Shaping a minibinder for phosphoribosyl-dephospho-CoA transferase

Let us begin with a leucine on one of the target's strands, a greasy side chain in a neighborhood rich in arginines. It belongs to phosphoribosyl-dephospho-CoA transferase from Nitrobacteraceae, and facing it is a helical minibinder of 64 residues. Every structure and change in binding we discuss is a computational prediction, not an experimental observation.

Here is the target: MSDPLIPLPLRPHDLLWIDEPRTLISDSSTPAWVFAALDAAPVVVVRRGRAAAGLIPVGIRGAARCERFAGAISVGSVTKRINPSDLLIARHEPSAARFAAIPALRGFSAVEAAWSELRLPWGPVGSVGFELATGIPAATVSSDLDLVIYAVSPLSERDGGALLQSVDAVDGVADIQVETPQGCFSLREYCDGRSLRRRLKTCDGSRLVRDPWSITEGDLQ

And here is the starting binder: MREELKKILKSRDLDGLHDFIEKYFGKNPAEFLDMAFDYWDNGDEKLDEIVKFAENLKKKREEQ

The two are predicted to dock like this:
């Protein structure tokens, strides 16, 4: 796999399989649990941010909630990519026992039904996304269901509100992020209607913007 | 400024935070929004740190 077979560009939340976990680059000493996690599953998550040419900013999750580590990997070490939206088409299905035991996995099934007509790409992230992509148990009885929607063009507050309403009854849906070409924002905050401005997480840090799809001179830089 | 900022942060007033930054700094000081958003997302223990950060930044700008 010397040539990249993986479509570019990579997006935040993409899961990447890597062939040389020990080549992980970081500014700090890499804790032993990071290598243990990569030995168990050589999978990293694309993070928002900037890295040197030829590097991808990534995160590694451990077994414990506090076990999160930031680093970078070479583009050349990537052997497989799964975007959250790919998990609607192909995934590792939980066993009946897993489905019965884990509320967030049942929640994802319910959202999938509620959003069956959604034309925008979307999918699970966090522990649910990891488990469905790898087949490795990661979601627990206390896990939230976190989701991403990819919106290259503006999503209206009305359409966003309808999406929220359709999953109001689904237990455990904690975070619904919307990815734009400019950055990422919370769908719930966007549809709240209480503020002219929204929080936008960008590659260059957090911003307050009126329009998450069009950053203007009047927005804080 | 201290009490003004505390009120804005405790009420999660996004438009007020924007106006506060414009009033005292003109532009978003490096890291300030990240600190404010971390407070909203992760808890109250950072409120005093954010306020002290803002006060020190204002003092530094006045010395120029």
């Amino acid at each position: 796999m010397s040539d990249p077979l993986i479509p570019l560009p990579l997006r935040p939340h993409d899961l990447l399989w890597i062939d040389e976990p020990r080549t992980l680059i970081s500014d700090s000493s890499t804790p032993a649990w990071v290598f243990a996690a990569l030995d168990a599953a050589p999978v990293v998550v694309v993070r928002r941010g900037r890295a040197a040419a030829g590097l991808i900013p990534v995160g590694i999750r451990g077994a414990a909630r506090c076990e999160r580590f930031a680093g970078a990997i070479s583009v050349g070490s990537v052997t497989k990519r799964i975007n959250p939206s790919d998990l609607l088409i192909a995934r590792h299905e939980p066993s009946a026992a897993r489905f019965a035991a884990i509320p967030a996995l049942r929640g994802f099934s319910a959202v999938e039904a509620a959003w069956s007509e959604l034309r925008l790409p979307w999918g699970p992230v966090g522990s649910v996304g990891f488990e469905l992509a790898t087949g490795i148990p990661a979601a627990t009885v206390s896990s939230d269901l976190d989701l991403v929607i990819y919106a290259v063009s503006p999503l209206s507050e009305r359409d966003g509100g309808a999406l929220l309403q359709s999953v109001d009854a689904v237990d455990g849906v904690a975070d619904i992020q919307v990815e734009t070409p400019q950055g990422c924002f919370s769908l719930r905050e966007y549809c709240d209607g209480r503020s002219l401005r929204r929080r936008l997480k960008t590659c260059d840090g957090s911003r307050l913007v009126r329009d998450p799809w069009s950053i203007t001179e009047g927005d804080l830089q | 400024m201290r009490e003004e900022l505390k009120k804005i942060l405790k009420s999660r007033d996004l438009d007020g935070l924007h106006d506060f930054i414009e009033k005292y700094f003109g532009k978003n000081p490096a890291e300030f929004l990240d600190m404010a958003f971390d407070y909203w997302d992760n808890g109250d223990e950072k409120l005093d740190e954010i306020v002290k950060f803002a006060e020190n930044l204002k003092k530094k700008r006045e010395e120029q």

That leucine is the target's Leu208. At the outset, the binder meets it with Leu14 and Leu17 from helix 2, and Leu33 and Phe37 from helix 3. Each step mutates the current lead, meaning the best binder so far.

Step 1. Asn28 to Gln, in the loop between those helices, is favored by the calculation. The asparagine only grazes the target's Ser206, Leu220 and Gln221. Glutamine rests against target Leu208, hydrogen-bonds to the backbone of Leu208 and Asp219, and pairs its own backbone with that of Gln221. Its extra methylene probably supplies the necessary reach. Although binder Leu14 leaves Leu208 and binder Asp15 loses its salt bridge to target Arg197, we carry Gln28 forward.

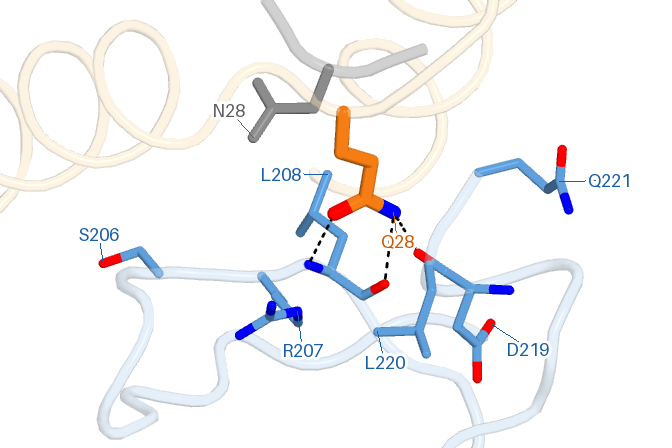
Asn28 to Gln, with the old side chain gray, the new one orange, and target residues including Leu208, Asp219 and Gln221 blue. Dashes in these pictures mark polar contacts in a single prediction; only those that persist from model to model count as bonds in the text.

Step 2. Phe37 to Ile, in helix 3, is strongly disfavored by the calculation. The ring lies against the target's Arg199, Ser206 and Leu208, whereas the isoleucine variant cannot be placed reliably on the target. Isoleucine branches close to the backbone, which may fit poorly at this helical position. The current lead stands.

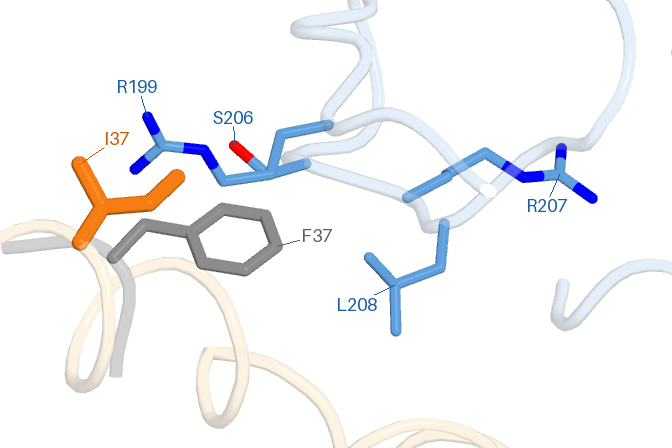
Phe37 to Ile beside target Arg199, Ser206, Arg207 and Leu208.

Step 3. Phe37 to Gly is computed to be roughly neutral. Glycine gives up the ring's packing and merely brushes target Arg199. So the ring appears dispensable, and we can infer that isoleucine's trouble comes from the shape it introduces. The current lead keeps its phenylalanine.

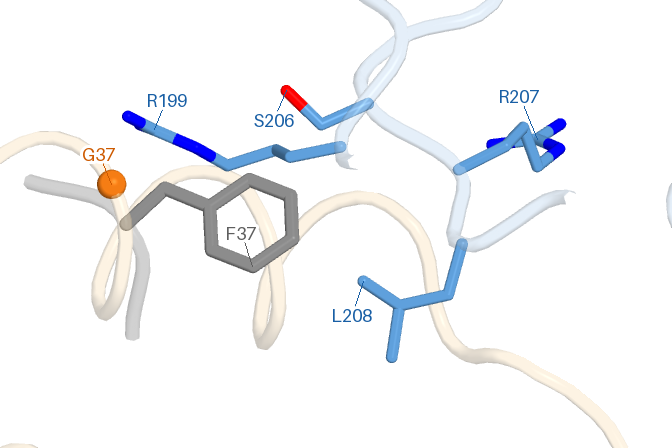
Phe37 to Gly beside target Arg199, Ser206, Arg207 and Leu208.

Step 4. Phe37 to Gly, Glu45 to Val and Glu63 to Ala together outperform the current lead in silico. Gly37 again just brushes target Arg199, while loop position 45 and position 63 in helix 4 have no lasting target contact before or after. Elsewhere, binder Asp41 gains a salt bridge to target Lys201, and binder Leu14 loses its packing against target Ser195 and Arg199. The effect may be indirect, since contacts at the mutated positions do not explain it. We keep all three mutations.

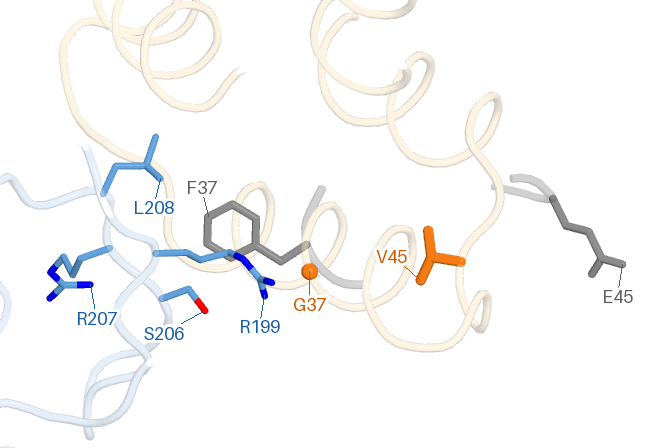
Phe37 to Gly and Glu45 to Val, with target Arg199, Ser206 and Leu208.

Step 5. Leu14 to Phe, Asp15 to Tyr and Leu33 to Phe are computed to be highly unfavorable. In the current lead, Leu14 touches the target's Glu189, Arg197 and Arg198, and Leu33 lies along its strand from Ser206 to Leu208. Asp15, in helix 2, hydrogen-bonds to the backbone of target Leu196 and Arg197, and again shows its salt bridge to Arg197. The variant has no dependable docking arrangement, perhaps because the rings crowd these sites, and we set it aside.

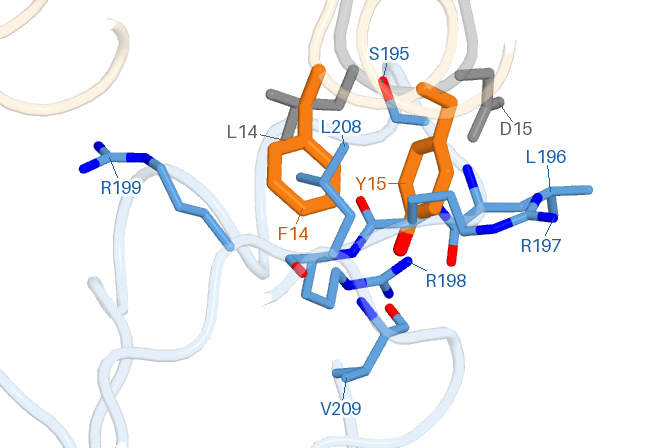
Leu14 to Phe and Asp15 to Tyr, overlaid on the current lead's pose near target Leu196, Arg197 and Arg198.

Step 6. Arg12 to Glu, Gln28 to Tyr and Leu33 to Phe underperform badly in silico. The binder's loop residue Arg12 forms a salt bridge with target Glu189, though it also sits near the like charge of target Arg199. Glutamate could turn that bridge into repulsion, while tyrosine removes the Gln28 amide that bonds to the target backbone. No trustworthy complex emerges to check either idea, and the lead is unchanged.

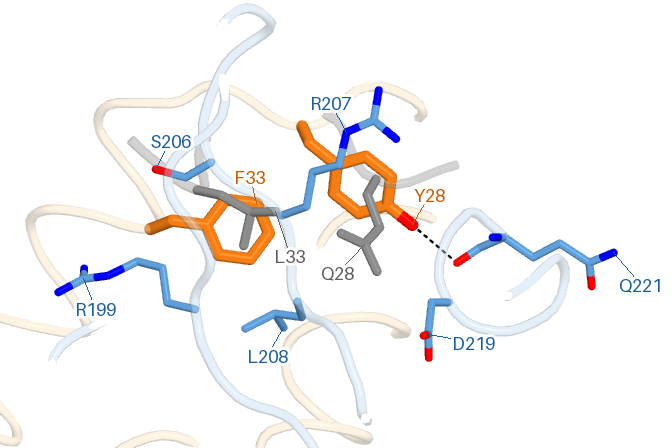
Gln28 to Tyr and Leu33 to Phe, with target Ser206, Leu208 and Asp219.

Step 7. Leu14 to Asp, Leu17 to Lys and Gln28 to Arg are heavily disfavored by the calculation. Leu17 and Gln28 both lean on target Leu208, and Leu14 lies against target Glu189. The variant's position is uncertain, but putting charges against a leucine and an acid beside another acid is plausibly costly. We keep none of them.

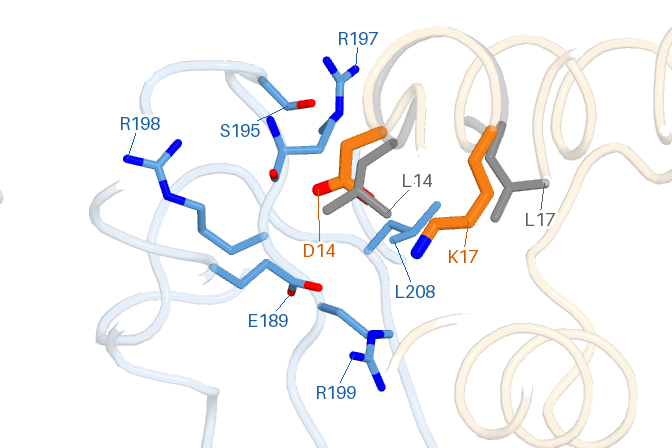
Leu14 to Asp and Leu17 to Lys, overlaid on the current lead's pose near target Glu189, Arg198 and Leu208.

Step 8. Glu22 to Lys, Lys27 to Arg and Leu33 to Lys are computed to be very unfavorable. Glu22 in helix 2 and Lys27 in the following loop only skim target Gln221, whereas Leu33 covers the strand bearing Leu208. We might suspect the charge at position 33, but with several mutations and no reliable model of the complex, we cannot single it out. The lead holds.

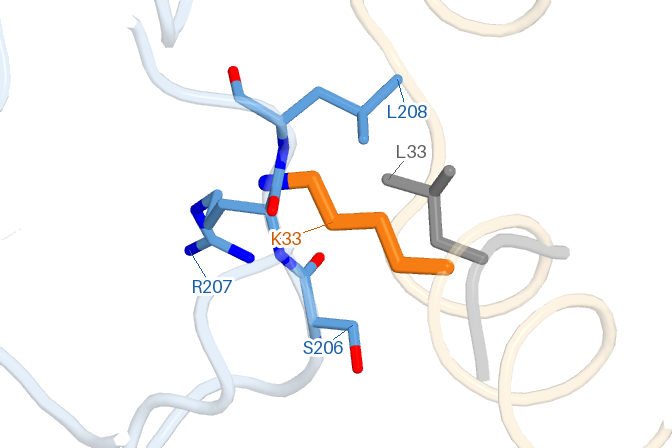
Leu33 to Lys, overlaid on the current lead's pose beside target Ser206, Arg207 and Leu208.

Step 9. His18 to Leu, Asp34 to Glu and Asp41 to Ser underperform by a wide margin in silico. His18, in helix 2, packs against and hydrogen-bonds to target Arg197. From helix 3, Asp34 hydrogen-bonds to target Ser206, including its backbone, and Asp41 pairs with target Arg199 and Lys201. Leucine's side chain cannot hydrogen-bond, glutamate reaches farther, and serine has no charge. Any of these could explain why no convincing placement is found, and we discard the set.

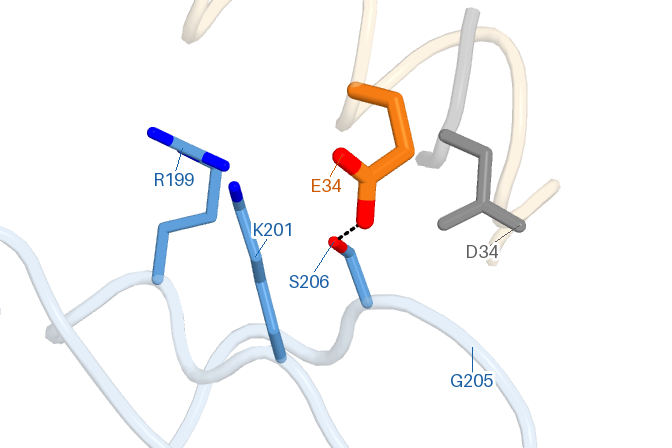
Asp34 to Glu, with target Arg199, Lys201, Gly205 and Ser206.

Step 10. Asp38 to Glu, in helix 3, performs about the same in silico. Neither side chain holds a steady contact with the target, and the charge is conserved, so there is presumably little for the interface to notice. We stay with the current lead.

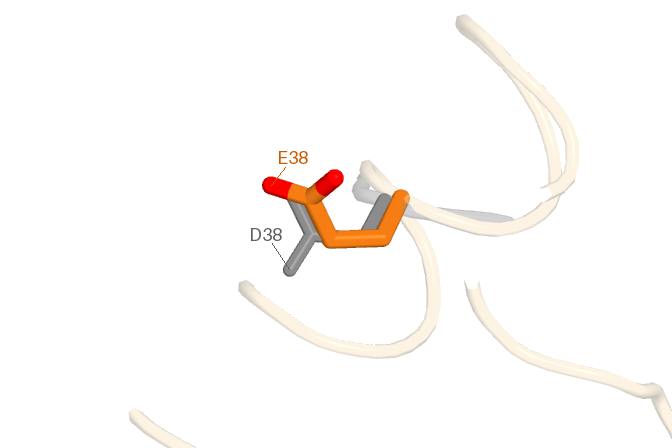
Asp38 to Glu, with no target residue near enough to draw.

Step 11. Lys27 to Leu, Gln28 to Phe and Leu33 to Gln are sharply disfavored by the calculation. Lys27 has only a glancing contact with target Gln221 to lose. Phenylalanine, however, cannot reproduce the Gln28 side-chain bonds to target Leu208 and Asp219, and glutamine at 33 puts a polar group where leucine covers the strand. Both may contribute, though the new contacts cannot be predicted with confidence. Nothing carries forward.

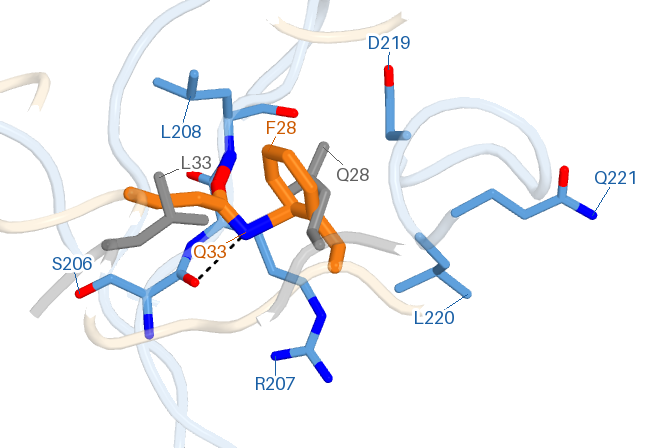
Gln28 to Phe and Leu33 to Gln, with target Ser206, Leu208 and Asp219.

Step 12. Arg12 to Asp, Leu17 to Val and Leu33 to Tyr are computed to be strongly unfavorable. Arg12's positive charge beside target Glu189 is reversed, and of the leucines touching target Leu208, one shrinks while the other becomes a bulky ring. The model settles on no clear complex, possibly because both charge pairing and fit suffer. We retain the lead.

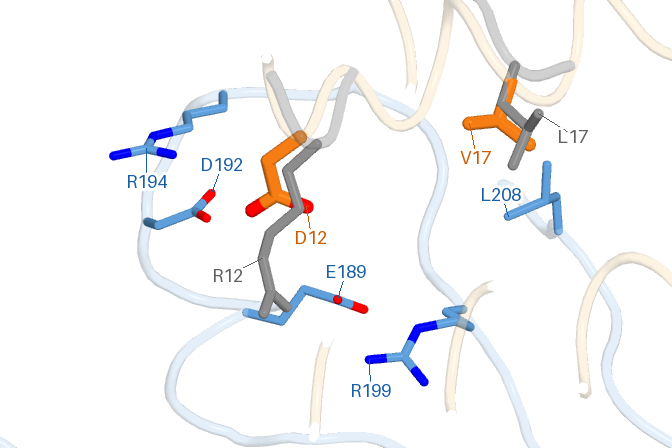
Arg12 to Asp and Leu17 to Val, overlaid on the current lead's pose near target Glu189, Arg199 and Leu208.

Step 13. Asp15 to Leu, Lys27 to His and Asp34 to Pro greatly underperform in silico. Lys27 hardly reaches the target, but Asp15 bonds to its backbone at Leu196 and Arg197, and Asp34 at Ser206. Neither aspartate's replacement has a side chain that can do this, and proline may also distort helix 3. The variant lacks a credible placement and is dropped.

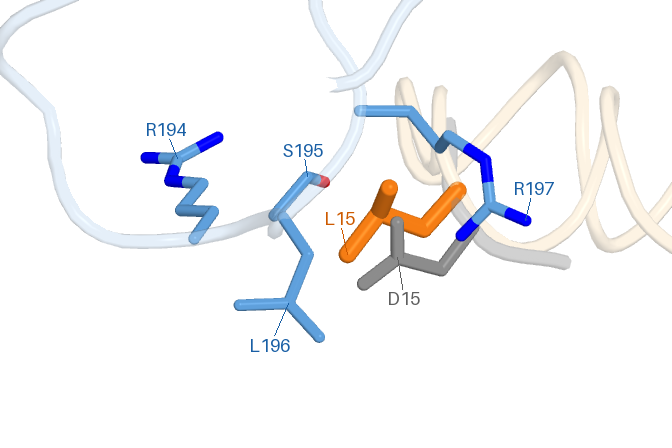
Asp15 to Leu, overlaid on the current lead's pose beside target Ser195, Leu196 and Arg197.

Step 14. Asp19 to Glu, Glu22 to Ile and Asp38 to Glu are computed to be favorable. Position 19, in helix 2, and position 38 make no persistent target contact in either form. Ile22 packs against target Gln221, which glutamate only skims, and binder Gln28 gains packing against target Leu220. This added packing is a plausible cause, especially as Asp38 to Glu is neutral alone, but Ile22 is not tested separately. All three join the lead.

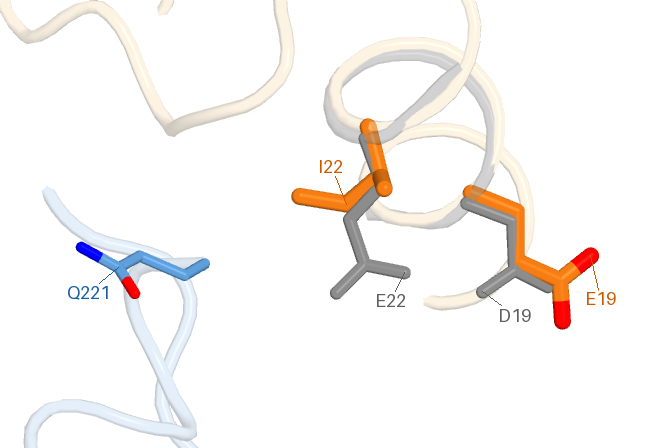
Glu22 to Ile and Asp19 to Glu, with target Gln221.

Step 15. Asp15 to Ile, Ile21 to Val and Ala30 to His are strongly disfavored by the calculation. Ile15 still touches target Ser195, but loses the packing against Leu196 and the backbone hydrogen bonds to Leu196 and Arg197. In helix 2, Val21 gives up a faint contact with target Leu208, while in helix 3, His30 rests on target Gly205 as alanine does. Binder Ser11, Leu14 and Gln28 also lose contact with target Arg194, Arg198 and Leu220, respectively. A loosened hold on the target's loop may be responsible, and we keep the lead.

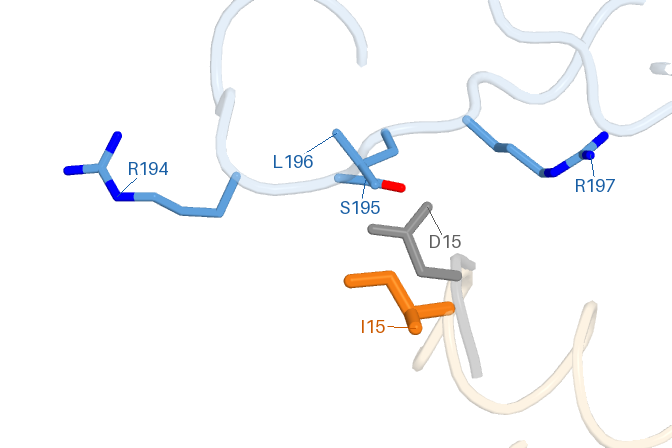
Asp15 to Ile beside target Arg194, Ser195, Leu196 and Arg197.

Our best design is therefore the one from step 14, which far outperforms the start in silico. It carries Asp19 to Glu, Glu22 to Ile, Asn28 to Gln, Phe37 to Gly, Asp38 to Glu, Glu45 to Val and Glu63 to Ala.

Here is its sequence: MREELKKILKSRDLDGLHEFIIKYFGKQPAEFLDMAGEYWDNGDVKLDEIVKFAENLKKKREAQ

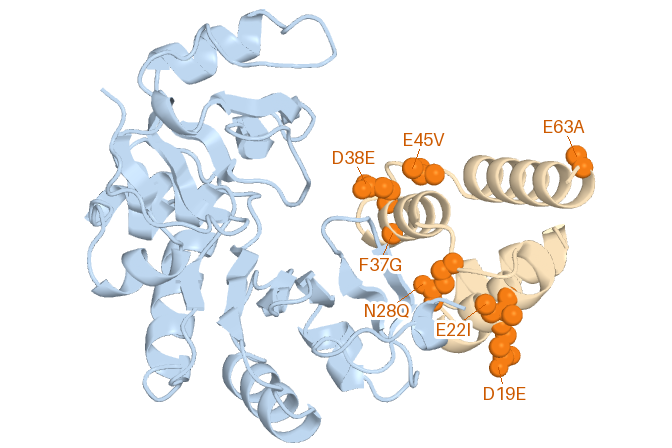
The final complex, with the target pale blue, the binder pale orange, and side chains that differ from the start as orange spheres.

So what does this target want? Around its Leu208, the predictions favor binder leucines at 17 and 33, and a glutamine at 28 long enough to bond to the target backbone. They favor aspartates at 15 and 34 for further backbone hydrogen bonds, Leu14 and Ile22 for packing, His18 against target Arg197, and complementary charges at Arg12 and Asp41. Only the benefit of Gln28 is isolated, so the rest is inferred from contacts and grouped mutations. Position 37 accepts phenylalanine or glycine, but the predictions argue against isoleucine there. They also argue against combinations that strip away the backbone-bonding side chains, or put rings or polar groups in place of the interface leucines.